# Designing a minibinder for a Fis-like protein

The target is a putative Fis-like DNA-binding protein from Gammaproteobacteria.

Target sequence: MTLQAESGGHMSDEPARTTERKLTINEEQRNSPISECLRQALDEYFDRLNGHDPADLYEIVMKEIEPPLLQTTLKHTGGNQTKAAKFLGMNRSTLRKKLRQYGISAIG

Starting binder: SREEALRDAKEFLAATQKAKRALEERLRELERQAVEGDAEIDKKIATTFLRIKLKEIIISLYEAEIEALENQ

Structure prediction before any mutation:
Amino acid sequence: MTLQAESGGHMSDEPARTTERKLTINEEQRNSPISECLRQALDEYFDRLNGHDPADLYEIVMKEIEPPLLQTTLKHTGGNQTKAAKFLGMNRSTLRKKLRQYGISAIG
Amino acid sequence: SREEALRDAKEFLAATQKAKRALEERLRELERQAVEGDAEIDKKIATTFLRIKLKEIIISLYEAEIEALENQ
């Protein structure tokens, strides 16, 4: 996969992800830093807007990222919300609000 | 324990994959409703697509964690 990188720095002429051939975008995305994967997803998002303005983009992204962050932290604290809030660097009331928002069970 | 961490990662992976499949079904429904020049449908399609891509990133992280744990 390392040799699939375009010399021009673009993914120009990468086969579309029509049938998973390859090469290509999917394989490099798996090996890329998370920030690069996010950037590519956002570029495609803006392309699909067809020039229209986004709405609530920050919330869209955070609603996908926060649940796994919160769930994983709670698992490591055995469901202890006070410790989880400390680990996350947020106050307990904020954590409880987010847990309710996402429907995450916080038994404990 | 490593066994508990592996079980948890697999559970999270499966849940995320299920949610992604639901979004993919939603995307297909929205694409059937698409009307040229309809800004609201275009926004819904773009939003649903972004959510799918974000779940793919999260899935890749769980897959890497599982692989690492299984190779210990």

All structures and binding outcomes here are computed predictions, not measurements.

## 1. F49K and K53S

If the starting binder acquires F49K and K53S, which way does predicted binding move? Downward, so the start remains the current lead. Binder F49 lies against target E44 and R48, whereas lysine keeps only R48, whose like charge probably repels it. Binder S53 merely grazes target A41, where K53 rested, and binder D42 loses its hydrogen bond to target N50.

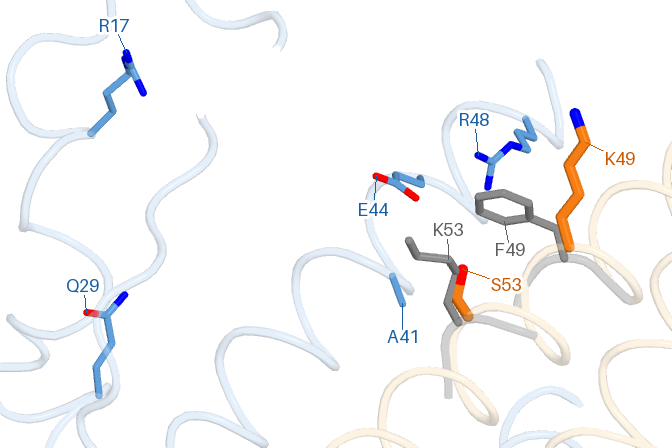
F49K and K53S near target A41, E44 and R48, with old side chains gray, new ones orange and target residues blue. Here and below, any dashes link polar atoms that lie close in one sampled model; the text follows the consensus of the predictions, so the two can differ.

## 2. F49K and Y62W

Is a design with F49K and Y62W likely to gain or lose affinity? It is predicted to lose a great deal. Binder F49 originally meets target E44 and R48, and binder Y62 skims target P68. The new complex cannot be modelled reliably, so repulsion at position 49 is only a suspicion.

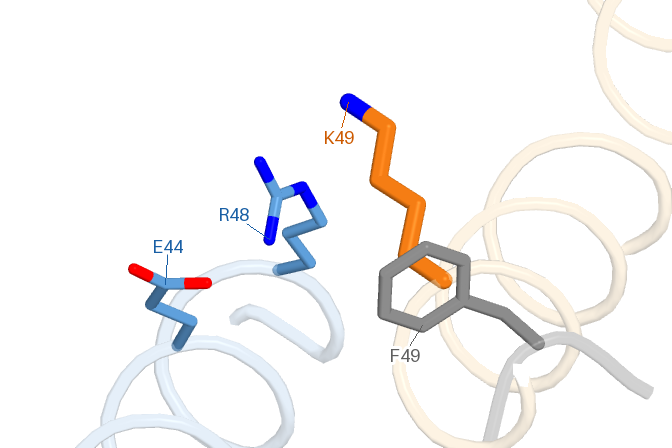
F49K beside target E44 and R48.

## 3. T47W and F49D

True or false: T47W with F49D costs some binding? True, and the predicted loss is large. No dependable structure emerges. Aspartate might seem suited to target R48, but it removes the binder's broad ring, while tryptophan may crowd target I60, which binder T47 touches.

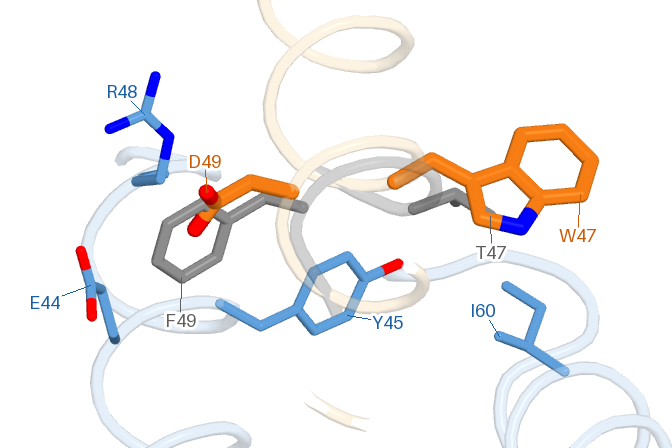
F49D and T47W with target E44, Y45, R48 and I60.

## 4. R51N and I57T

Which direction does binding move with R51N and I57T? Sharply downward, in the prediction. The binder's placement becomes uncertain, but the old contacts suggest why. Neutral asparagine cannot reproduce binder R51's salt bridge to target E64, and threonine offers target C37 less nonpolar surface than binder I57 does.

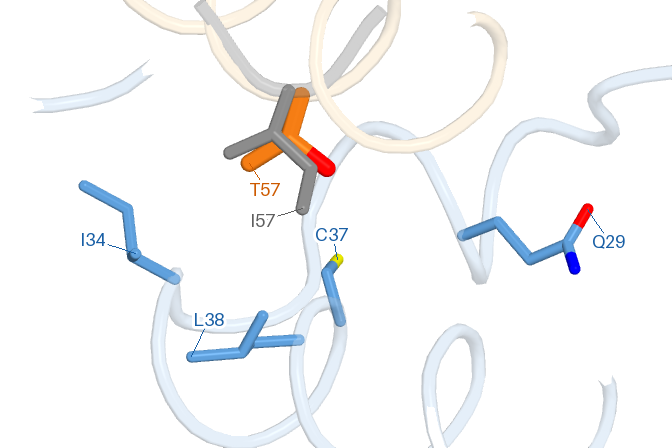
I57T near target I34, C37 and L38.

## 5. A5L and F12L

Do A5L and F12L make the association less stable? No, it is predicted to become more stable. On the binder's first helix, L5 reaches target H76, where alanine had no lasting contact. Binder L12 only brushes target Q71 and T72, whereas F12 sat against Q71 and K75. The added reach plausibly outweighs the lost ring, and both swaps enter the current lead.

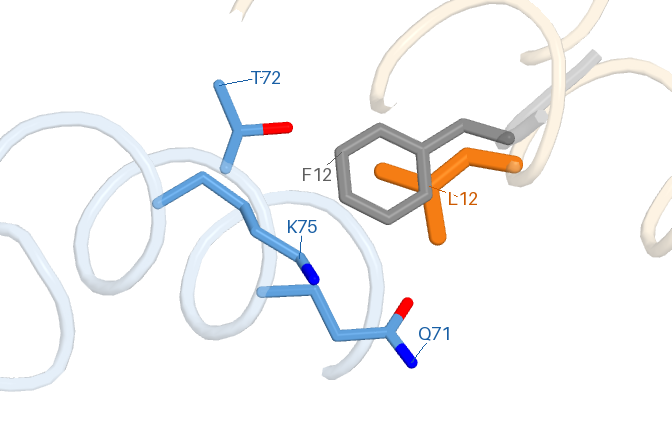
F12L beside target Q71, T72 and K75.

## 6. T47I and I57M

Do T47I and I57M hurt or help? They hurt predicted binding. Binder position 47 still meets target I60, and position 57 still meets target C37 and L38. Elsewhere, binder K43 gains target H52 while binder L50 loses target I60, so the new shapes may disturb the hydrophobic fit.

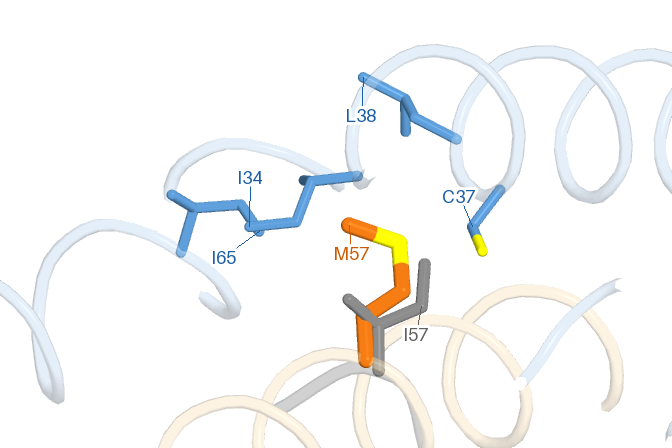
I57M among target I34, C37, L38 and I65.

## 7. L5F and D8Q

Suppose the current lead takes L5F and D8Q: where does binding go? Probably nowhere; the prediction stays flat. Binder F5 covers target K75 as well as H76, binder Q8 stays against K75, and binder E65 gains a salt bridge to that lysine. The extra contacts bring no evident benefit, and neither swap is kept.

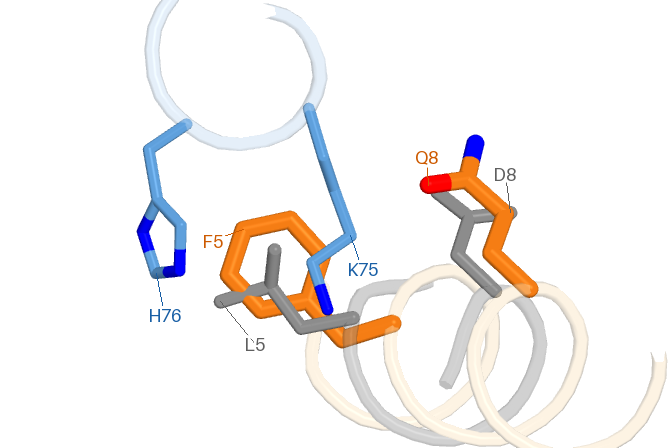
L5F and D8Q beside target K75 and H76.

## 8. F49Y and Y62W

Should we expect F49Y with Y62W to gain or lose affinity? The prediction is a loss. Binder Y49 retains target E44 and R48 and adds a hydrogen bond to E44. Binder W62 settles against target P68, where tyrosine only skimmed P68, Q71 and T72. These seemingly favorable contacts do not explain the decline.

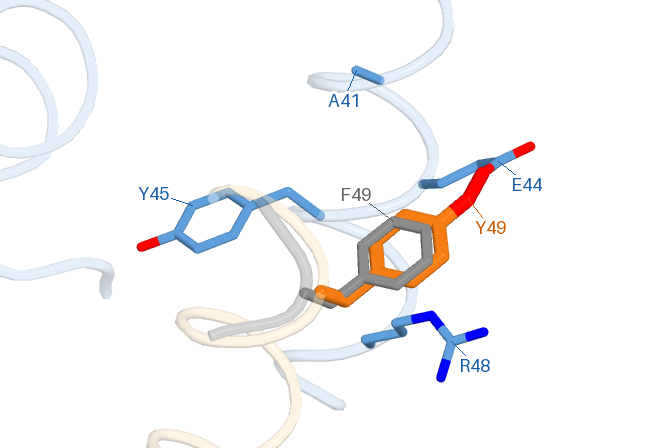
F49Y with target A41, E44, Y45 and R48.

## 9. T47R and S60Y

Is it true that T47R and S60Y weaken binding? No, predicted binding holds. Binder R47 touches target I60 as threonine did, perhaps through its hydrocarbon stem, and binder Y60 newly reaches target I34. Binder K43 also meets target H52, and binder E65 hydrogen-bonds to target H76. With no net gain, the current lead stands.

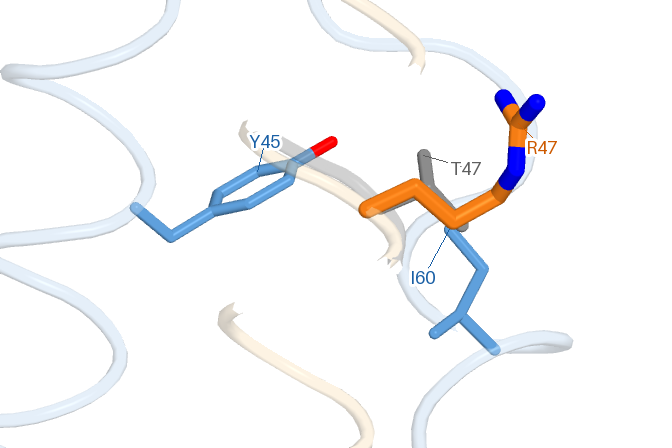
T47R beside target Y45 and I60.

## 10. F49K and K55Y

Which way does binding shift with F49K and K55Y? Far downward, as computed. There is no trustworthy arrangement to inspect. However, the binder gives up both the ring against target E44 and R48 and the charge that bridges to target E64, and either loss could matter.

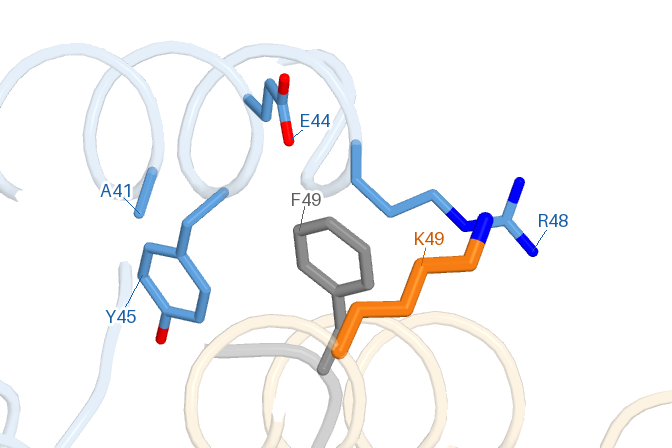
F49K near target A41, E44, Y45 and R48.

## 11. A9T and K43R

Do A9T and K43R destabilize the complex? No, the modelled association grows more stable. Binder K43 only grazes target L49, H52 and D53, but arginine rests on L49 and hydrogen-bonds to the backbone of D53. Its broad guanidinium group may suit this loop. Binder position 9 has no steady contact before or after, so arginine is the likelier contributor, though it is not tested alone. Both swaps join the current lead.

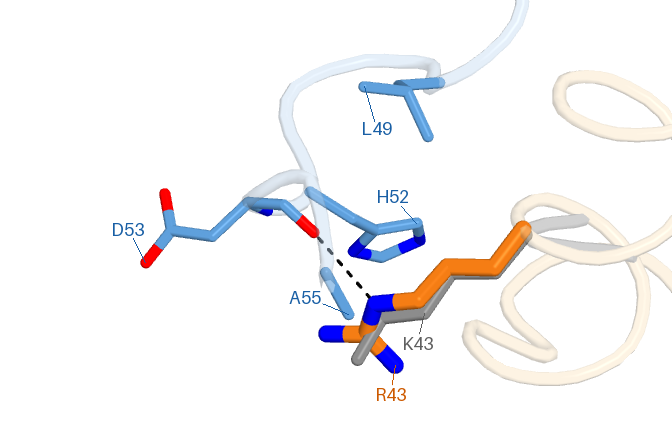
K43R with target L49, H52, D53 and A55.

## 12. E40D and K55Y

Does pairing E40D with K55Y help or hurt? It hurts predicted binding badly. Binder position 40 makes no lasting target contact in either form. Binder Y55 still touches target E64, but a hydrogen bond replaces lysine's salt bridge. Together with design 10, this suggests that the positive charge matters.

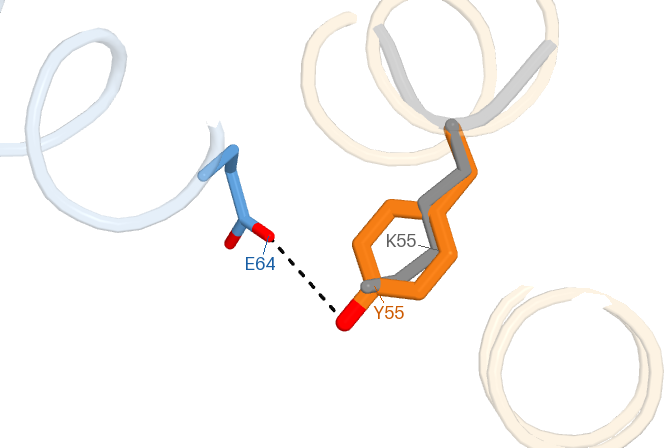
K55Y beside target E64.

## 13. L12N and R43K

If the current lead acquires L12N and R43K, where does binding head? Steeply downward, by prediction. Binder K43 loses the backbone bond to target D53 and loosens from target L49. Polar binder N12 scarcely reaches target Q71, where leucine rested. Both losses may count, and a new contact between binder I58 and target I65 does not compensate.

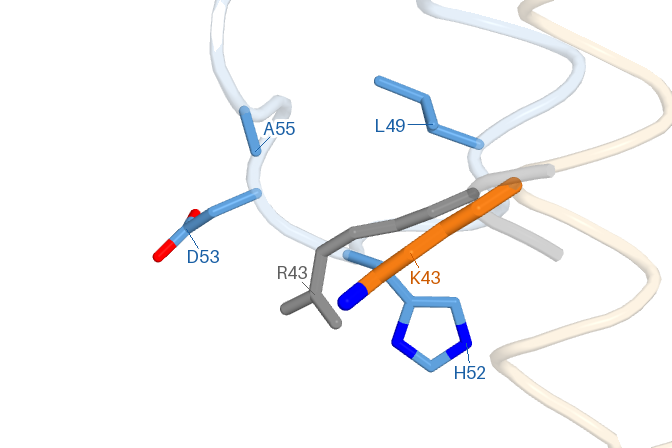
R43K with target L49, H52, D53 and A55.

## 14. A39P and F49M

Is affinity likely to rise or fall with A39P and F49M? Neither; it is predicted to hold. Binder P39 keeps alanine's contact with target H52. Binder M49 loses target E44 but retains R48, which gains a salt bridge from binder D42 and contact with binder I45. These may offset the missing ring. Neither swap is carried forward.

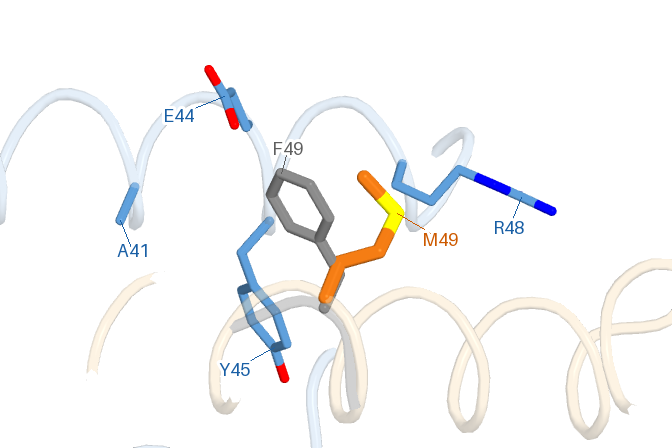
F49M near target A41, E44, Y45 and R48.

## 15. E4R and D8E

True or false: E4R and D8E sacrifice some binding? False; predicted binding improves. Binder E4 has no stable partner on the target, whereas the longer arginine donates a hydrogen bond to the backbone of target K75. Binder E8 lies against K75 as aspartate did. The new bond may explain the gain, but the swaps are not separated, and both enter the current lead.

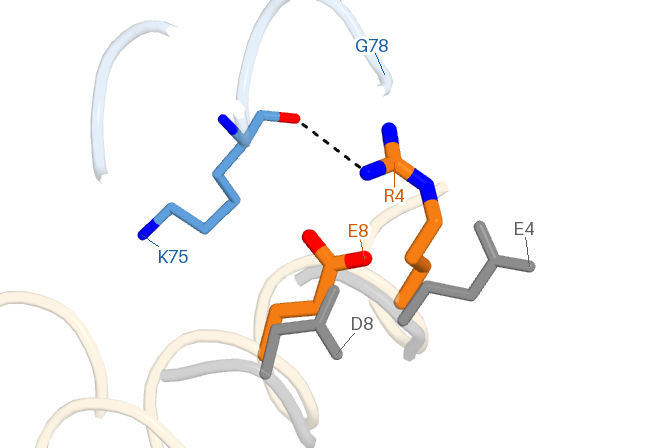
D8E and E4R near target K75 and G78.

## 16. E25R and I41M

Where does binding move with E25R and I41M? Nowhere much, in the prediction. Neither binder position engages the target steadily before or after, which probably explains the indifference. The current lead is unchanged.

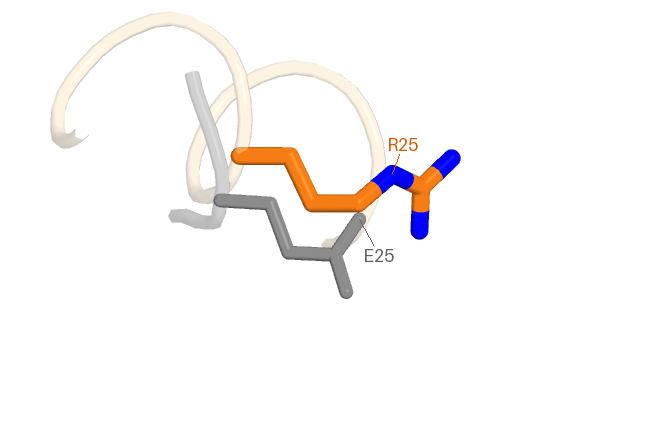
E25R, with no target residue close enough to draw.

## What this target wants

Design 15 is the best overall, carrying E4R, A5L, D8E, A9T, F12L and K43R. Its interface is confidently modelled, and its predicted binding is far better than the start's.

Final binder: SRERLLRETKELLAATQKAKRALEERLRELERQAVEGDAEIDRKIATTFLRIKLKEIIISLYEAEIEALENQ

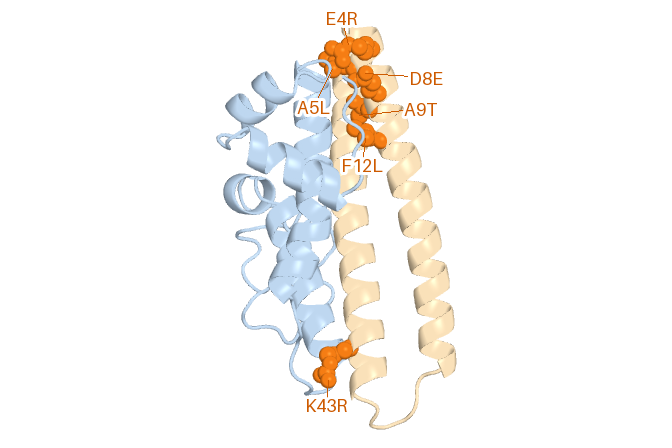
The final complex, with the target pale blue, the binder pale orange and side chains changed from the start as orange spheres.

The predictions favor a largely nonpolar strip along the binder's second helix. Binder A46 and L50 meet the target around Y45, while binder L54, I57, I58 and L61 meet target V61, C37, P68 and I34, respectively. Of these, only I57 is varied, and designs with threonine or methionine there fare worse.

Beside the strip, they favor positive side chains at binder 51 and 55 for target E64, and arginine at binder 43 for target L49 and the D53 backbone. Binder 49 appears to need a sizeable nonpolar group against target R48: phenylalanine or perhaps methionine. On the first helix, the favored combination has binder R4, L5, E8 and T9 gathered around target K75, with L5 also on target H76. In the final model, T9 hydrogen-bonds to K75, and binder E65 adds a salt bridge to it.

The predictions discourage lysine or aspartate at binder 49, removing the charges facing target E64, and assuming that more contacts mean tighter binding. Because every design changes a pair of residues, each single-position preference remains an inference.